Biochemist: One arginine stands out at this site on 40S ribosomal protein S12 from Endopterygota: it hydrogen-bonds to the backbone of an antibody Fv and lies against one of its phenylalanines.

The target is: MSDVETDDAPAPTPAPAPVSGGPMDVNQALQEVLKKALIHDGVVHGLHEAAKALDKRQAVLCVLAENCDEPRYKQLVQALCAEHQIDLIKVDNNKKLGEWSGLCKIDSTGKARKVVGSSCVVIKDFGEESPALDVLKEYLKNNK

The starting Fv is: VH: QVQLQESGPGLVKPSQTLSLTCSFSGFSLSTQFDGVGWIRQPSGKGLEWLAYINGDDEKYYNPSLKSRLTISKDTSKNQVSLKITSVTAADTAVYFCAREIVSSFAYWGQGTLVTVSS VL: DIQMTQSTSSLSASVGDRVTITCRASQRINRFLAWYQQKPGKAVKLLIYYASFLHSGVPSRFSGSGSGTDYTLTISSLQQEDFATYFCQQSYSKAVTFGQGTKLEIK

The two are predicted to dock like this:
């Protein structure tokens, strides 16, 4: 039954999952993992809030934008991840990270609008297990 | 357990070069987040940062002393060295090395006294 | 250079007292401030970093607060082992600087 849709749909889904068989791209996996964590209320945005979550050892994954224009905060976040052995993924653009983590409005066509950038996002709880999470975990294991 | 120990000459004559070595254990200088710095304290006075070096070999110096300071590391020996040229009595102090973590000096050596005197 | 000022050079207090030590930066340092404890004959200890994060192994009676230019270290119930000299330090600039120190003495 598909008779109810809300106009306040969650952040755009990551690119559609592969239709069959092929391994999911790491960036696609990260987007899906962020979406599921966001729905589960397991995401924290912003450098200061991320630092607090990292310091309290509440984080399972940290995502940091390479184009962050606050180098001292970026250094703090990276150092906390290293000290507490928290996995860190870098993305190239804070606007993309904002979009992927729900800091945007969704228009009537399903596209993200009015994206607010986020330099750092922490996942405290991945939520549901998924093929995307498996891909991401394998990537992190292999790229230590 | 992180440990750092300073070694130096104890007594140095004016105009000479002061050479200090920090030997450490319990960590390595392998990343930009692992650093060792040098701080000094003249008798009865406050702390003065001198220099630090990280695992990526990035080096930072106190601007008022930069022309006289050289920091280097030997990762195979777990050592960091500091040289101060053209010393004067104003360089008499206890010299500390310390491990930098999260932009702060988390672990310090006990310090070594250096006296500049004729 | 960013100047760090600890306006009080010496404080007298008794065991059990709540003690507050202040530190002011000459410009905003965005919470990149640490607190250290120094005792004669002992290694210097880091207490607080990033203005309010307690370093591992530091008793919970120590806390830090502040933002912008004004920062404080608080000891909620002073213990005999807390009599020492306390320094603040900014790490916002590559040219790290320390405050002059505040000596906490037995009343």
């Amino acid at each position: 039954m598909s008779d109810v849709e809300t106009d306040d749909a969650p952040a755009p889904t990551p690119a559609p999952a592969p239709v069959s068989g092929g391994p999911m791209d790491v960036n696609q996996a990260l987007q899906e993992v962020l979406k599921k964590a966001l729905i589960h209320d397991g995401v924290v945005h912003g450098l200061h809030e991320a630092a607090k979550a990292l310091d309290k050892r509440q984080a399972v994954l940290c995502v940091l934008a390479e184009n962050c224009d606050e180098p001292r905060y970026k250094q703090l976040v990276q150092a906390l991840c290293a000290e507490h052995q928290i996995d860190l993924i870098k993305v190239d653009n804070n606007k993309k990270l904002g979009e992927w983590s729900g800091l945007c409005k969704i228009d009537s066509t399903g596209k993200a609008r009015k994206v607010v950038g986020s330099s750092c996002v922490v996942i405290k709880d991945f939520g549901e297990e998924s093929p995307a999470l498996d891909v991401l975990k394998e990537y992190l294991k292999n790229n230590k | 357990q992180v440990q750092l120990q300073e070694s130096g000459p104890g007594l140095v004559k004016p105009s000479q070069t002061l050479s200090l070595t920090c030997s450490f254990s319990g960590f390595s200088l392998s990343t930009q987040f692992d650093g060792v710095g040098w701080i000094r304290q003249p008798s009865g006075k406050g702390l003065e940062w001198l220099a630090y070096i990280n695992g990526d070999d990035e080096k930072y110096y106190n601007p008022s002393l930069k022309s006289r300071l050289t920091i280097s590391k030997d990762t195979s020996k777990n050592q960091v060295s500091l040289k101060i040229t053209s010393v004067t009595a104003a360089d008499t102090a206890v010299y500390f090395c310390a491990r930098e973590i999260v932009s702060s000096f988390a672990y310090w050596g006990q310090g070594t006294l250096v006296t500049v005197s004729s | 250079d960013i100047q760090m000022t600890q306006s009080t050079s010496s404080l007298s207090a008794s065991v059990g007292d709540r003690v507050t030590i202040t530190c002011r930066a000459s410009q905003r340092i965005n919470r990149f401030l640490a607190w250290y404890q120094q005792k004669p004959g002992k290694a210097v200890k880091l207490l607080i970093y990033y203005a309010s994060f307690l370093h591992s192994g530091v008793p919970s009676r120590f806390s830090g607060s502040g933002s912008g230019t004004d920062y404080t270290l608080t000891i909620s119930s002073l213990q005999q082992e807390d009599f020492a000299t306390y320094f603040c330090q900014q790490s916002y600039s590559k040219a790290v600087t320390f405050g002059q120190g505040t000596k906490l003495e037995i009343k």

Structural biologist: The structures and binding effects alike come from computed models, not measurements. HC and LC mark the antibody's heavy and light chains, each numbered sequentially, and residues without a chain label are the target's. Every variant is compared with the parent, the best design so far.

Biochemist: LC F53, in CDR-L2, rests on target A51, K52 and D55. Is LC F53K likely to reinforce the interaction?

Structural biologist: No, it likely undermines it. No reliable binding pose emerges. Lysine might pair with D55, but it gives up the flat ring and probably brings a positive charge close to K52.

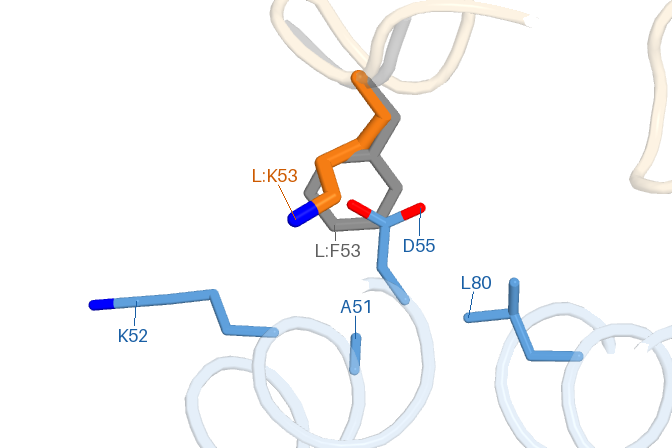
LC F53K laid onto the parent's pose, with the old side chain gray, the new one orange, and target A51, K52, D55 and L80 blue. Each close-up shows one of several predicted models, with close polar atoms joined by dashes; the text counts only contacts that most of the models share.

Biochemist: What's the verdict on LC F53N, an uncharged replacement for the same ring?

Structural biologist: Unfavourable, with weaker predicted binding and again an uncertain pose. That suggests the lost nonpolar surface matters, whatever the charge.

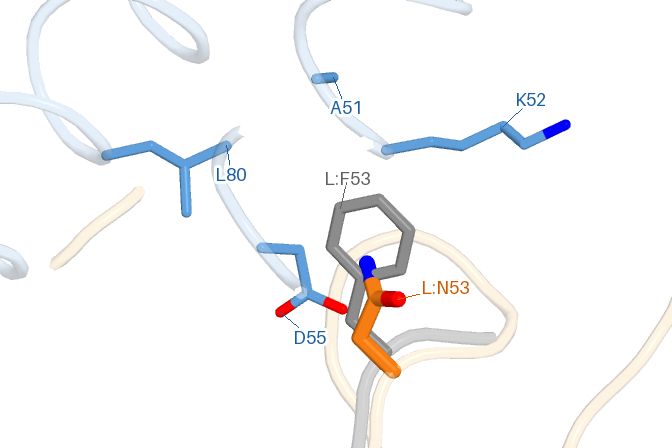
LC F53N on the parent's pose, with target A51, K52, D55 and L80.

Biochemist: LC Y50, also in CDR-L2, hydrogen-bonds to H48 and lies against Y73 and L76. Is LC Y50N a good idea or a bad one?

Structural biologist: A bad idea; predicted binding drops. The new contacts are unresolved, but asparagine is probably too short and polar to cover that patch.

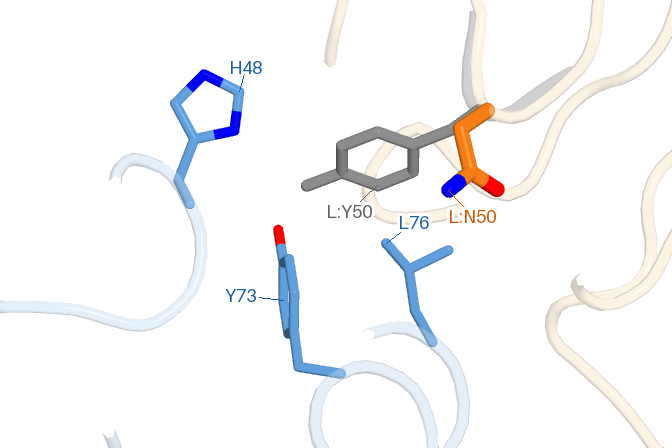
LC Y50N on the parent's pose, with target H48, Y73 and L76.

Biochemist: HC V102, in CDR-H3, sits against A79 and L80. Should I prioritize HC V102L?

Structural biologist: No, deprioritize it; modelled binding falls. The complex has no dependable arrangement, so I can only infer that the longer leucine fits poorly against this stretch of helix.

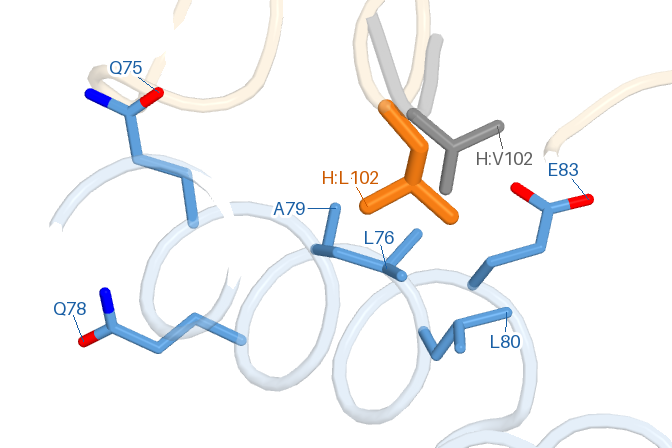
HC V102L on the parent's pose, with target residues including A79 and L80.

Biochemist: HC F33, in CDR-H1, touches Q78 and A79. Is HC F33L likely to strengthen the interaction?

Structural biologist: Yes, it likely does, and this becomes the parent. Leucine contacts only Q78. A smaller nonpolar side chain may settle against the helix more easily, though the contacts alone don't explain the gain.

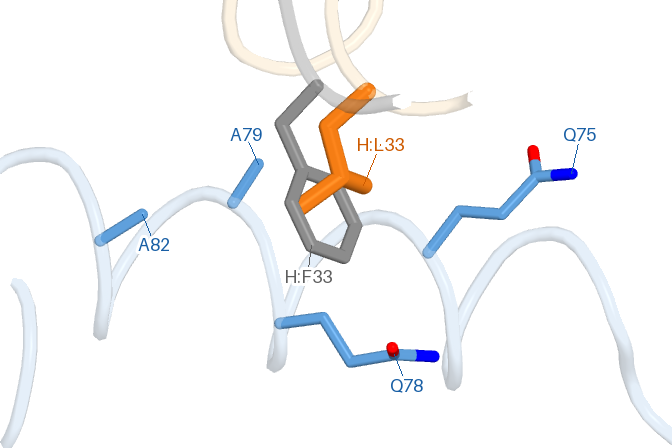
HC F33L beside target Q75, Q78, A79 and A82.

Biochemist: In this parent, LC Y50 hydrogen-bonds to H48 and packs against H48, Y73 and L76. What's the verdict on LC Y50I?

Structural biologist: Very unfavourable, with much weaker predicted binding and no trustworthy pose. Hydrophobicity alone seems insufficient, since isoleucine lacks the ring's reach, flat face and hydroxyl.

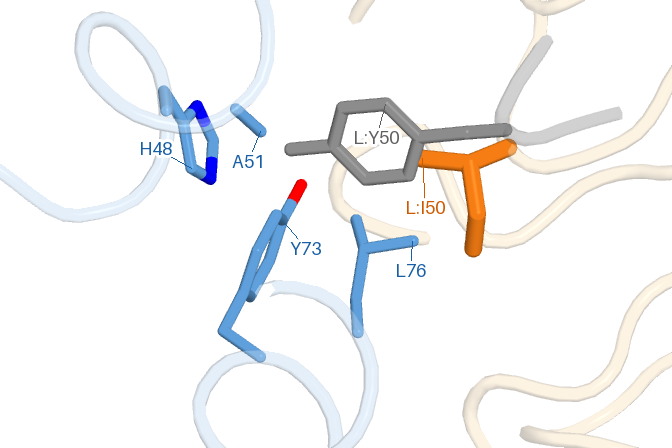
LC Y50I beside target H48, A51, Y73 and L76.

Biochemist: LC F32, in CDR-L1, lies against R72, Y73 and L76. LC F32D: good idea or bad?

Structural biologist: Bad; computed binding drops sharply, and the Fv finds no clear placement. A salt bridge to R72 is conceivable, but burying a carboxylate beside Y73 and L76 would probably be costly.

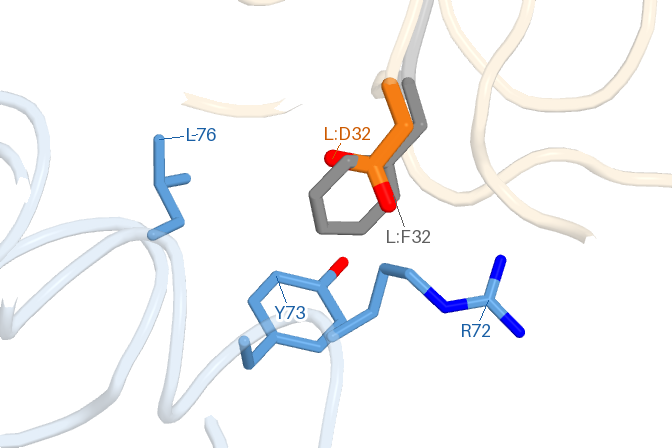
LC F32D on the parent's pose, with target R72, Y73 and L76.

Biochemist: LC S93, in CDR-L3, has no consistent contact with the target. Should LC S93R be high on my list?

Structural biologist: No, predicted binding falls steeply. The new arginine only grazes R72, so it may add bulk and charge repulsion with little in return.

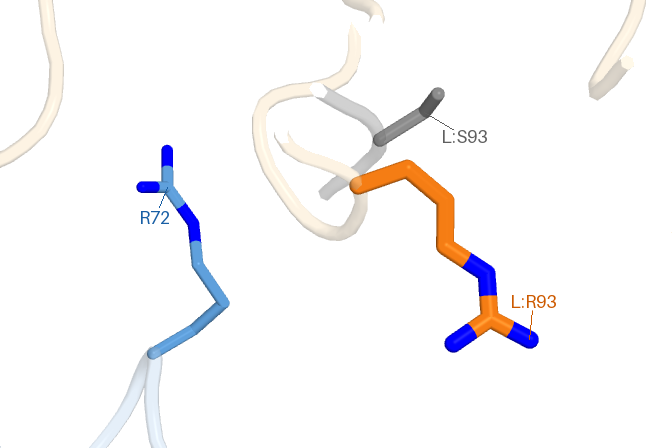
LC S93R beside target R72.

Biochemist: Is LC S93Q, replacing that same unengaged serine, likely to reinforce binding?

Structural biologist: No, it likely undermines it badly, leaving the pose uncertain. Glutamine is neutral, so repulsion can't explain both results. The loop may need a small residue here, though the contacts don't show why.

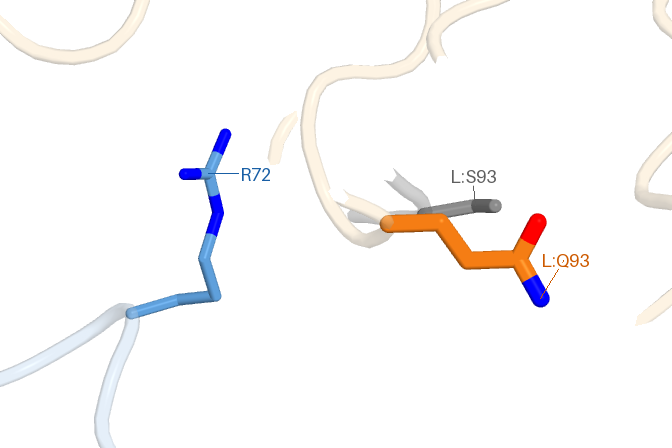
LC S93Q beside target R72.

Biochemist: What's the verdict on LC F32Y, which adds a hydroxyl to the ring touching R72, Y73 and L76?

Structural biologist: Strongly unfavourable, with far weaker modelled binding. No convincing pose appears. As with aspartate, a polar group seems unwelcome, and the hydroxyl may also lack room.

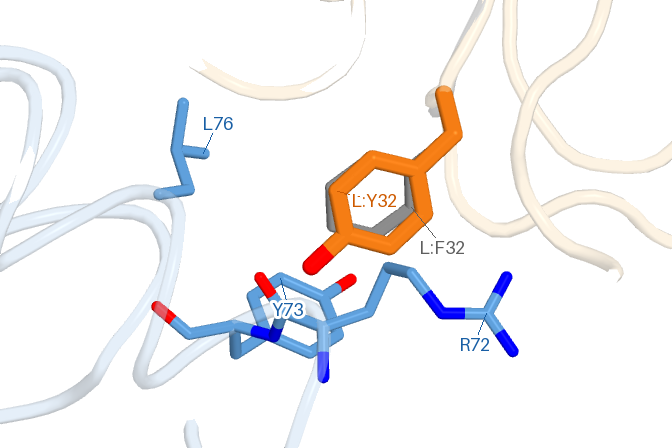
LC F32Y on the parent's pose, with target R72, Y73 and L76.

Biochemist: LC Y50N comes up again, now alongside HC F33L, removing the tyrosine that meets H48, Y73 and L76. Good idea or bad?

Structural biologist: Bad; expected affinity is far below this parent's, with no settled pose. The HC mutation apparently can't compensate for losing that ring.

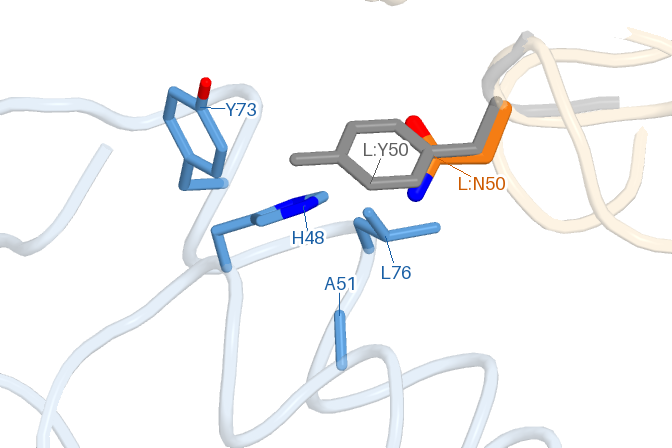
LC Y50N on the parent's pose, with target H48, A51, Y73 and L76.

Biochemist: The framework residue LC Y49 hydrogen-bonds to D55 and leans on L80. Should I prioritize LC Y49V?

Structural biologist: No, computed binding falls a long way. Its placement is unclear, but valine's side chain can't make that hydrogen bond and is probably too short to reach L80.

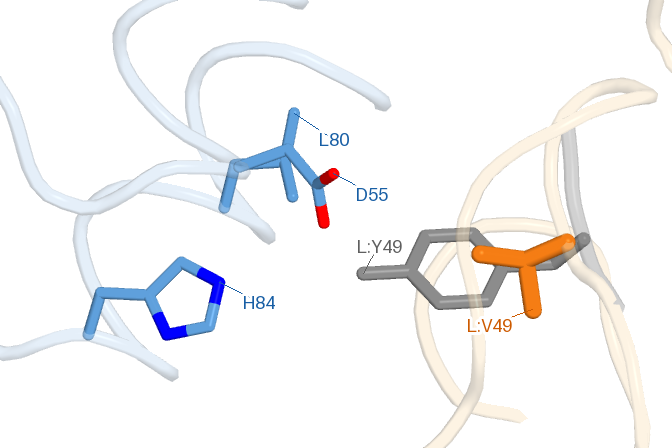
LC Y49V on the parent's pose, with target D55, L80 and H84.

Biochemist: LC S52, in CDR-L2, makes no lasting target contact. Is LC S52D likely to reinforce the interaction?

Structural biologist: Yes, likely so, and it joins HC F33L in the parent. The aspartate hydrogen-bonds to H48, while LC Y50 loses its own bond to H48 and its contact with Y73. LC F53 now touches H48 too, and LC N30 gains a hydrogen bond to E70. A carboxylate may be a better partner for the histidine, though the wider rearrangement could contribute.

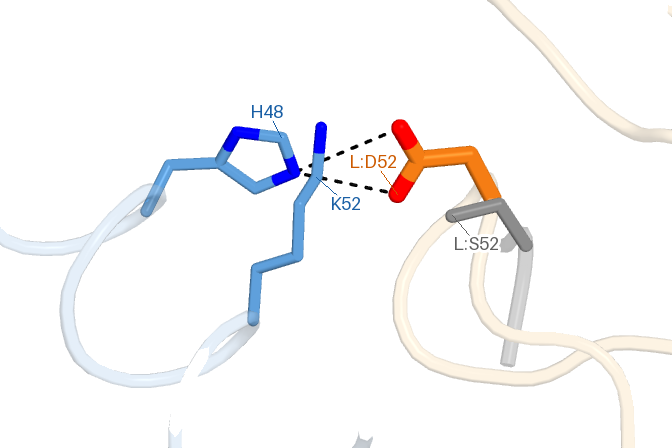
LC S52D beside target H48 and K52.

Biochemist: LC S91, in CDR-L3, hydrogen-bonds to R72 through its backbone. What's the verdict on LC S91Y?

Structural biologist: Unfavourable, with weaker predicted binding. That bond survives, and the LC S93 backbone also bonds to R72, but LC F32 loses L76 and LC F53 loses H48. The bulky tyrosine seems to disturb packing that is worth more than the added bond.

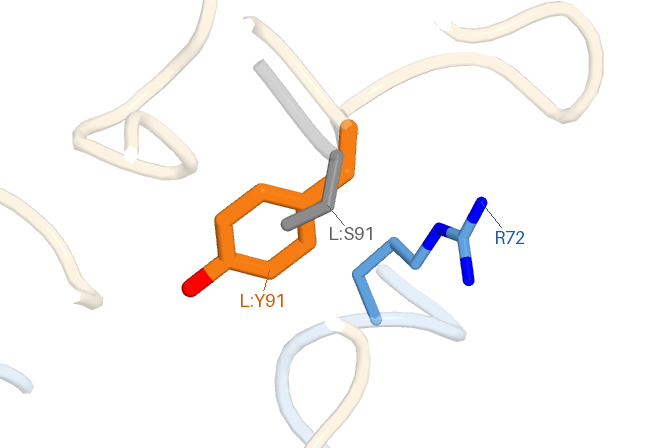
LC S91Y beside target R72.

Biochemist: LC F32L swaps the ring on R72, Y73 and L76 for an aliphatic side chain. Good idea or bad?

Structural biologist: Neither, really. Modelled binding holds about steady, and the parent keeps phenylalanine. Leucine touches only R72, but HC E100 gains a hydrogen bond to Q75, HC S103 bonds to the R72 backbone, and LC Y49 reaches L76. Those gains may offset the loss, and unlike aspartate or tyrosine, leucine adds no polar group.

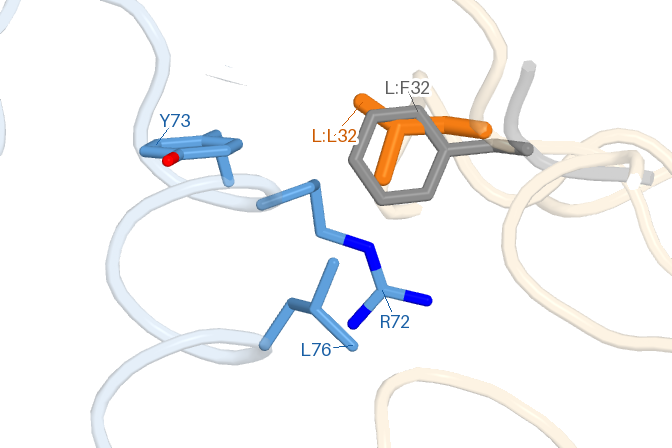
LC F32L beside target R72, Y73 and L76.

Biochemist: LC F53 now covers H48, A51, K52 and D55. Does LC F53V deserve priority?

Structural biologist: No, expected binding falls heavily, and the pose is unreliable. Valine is nonpolar yet loses, as lysine and asparagine do, so the ring's breadth probably matters.

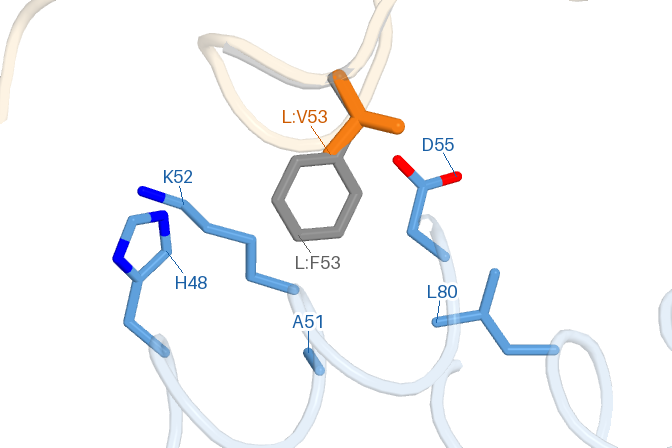
LC F53V on the parent's pose, with target H48, A51, K52, D55 and L80.

Biochemist: HC S103, in CDR-H3, just brushes R72. Is HC S103L likely to strengthen the interaction?

Structural biologist: Yes, it likely does, and the mutation is kept. Leucine nestles against R72, Q75 and L76, and LC F32 gains contact with E70. It probably fills space that serine leaves open, covering L76 and the aliphatic stems of R72 and Q75.

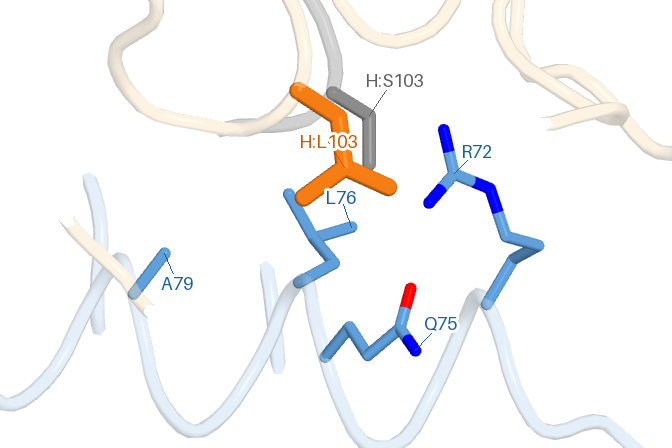
HC S103L beside target R72, Q75, L76 and A79.

Biochemist: Which design comes out best overall?

Structural biologist: HC F33L + HC S103L + LC S52D. It is predicted to bind far better than the starting Fv, and its interface is modelled with confidence.

Its sequence is: VH: QVQLQESGPGLVKPSQTLSLTCSFSGFSLSTQLDGVGWIRQPSGKGLEWLAYINGDDEKYYNPSLKSRLTISKDTSKNQVSLKITSVTAADTAVYFCAREIVLSFAYWGQGTLVTVSS VL: DIQMTQSTSSLSASVGDRVTITCRASQRINRFLAWYQQKPGKAVKLLIYYADFLHSGVPSRFSGSGSGTDYTLTISSLQQEDFATYFCQQSYSKAVTFGQGTKLEIK

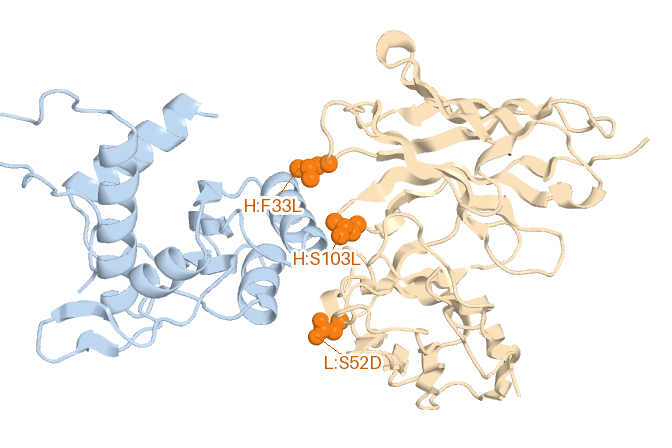
The whole final complex, with the target pale blue, the Fv pale orange, and the side chains of HC L33, HC L103 and LC D52 as orange spheres.

Biochemist: So what does this target want from a binder?

Structural biologist: The predictions favor well-fitted nonpolar side chains along the target helix from R72 to L80: leucine at HC 33 over Q78 and A79, valine at HC 102 over A79 and L80, and leucine at HC 103 over R72, Q75 and L76. At LC 32, phenylalanine and leucine do about equally well.

Around H48 through D55, they favor keeping the aromatic LC Y49, LC Y50 and LC F53, with aspartate at LC 52 to partner H48. R72 is held by the backbone of LC S91 and LC Y92, and small serines are preferred at LC 91 and LC 93.

They argue against stripping the rings from LC 49, LC 50 or LC 53, putting polar groups at LC 32, lengthening HC 102 to leucine, or crowding CDR-L3 with larger side chains near R72.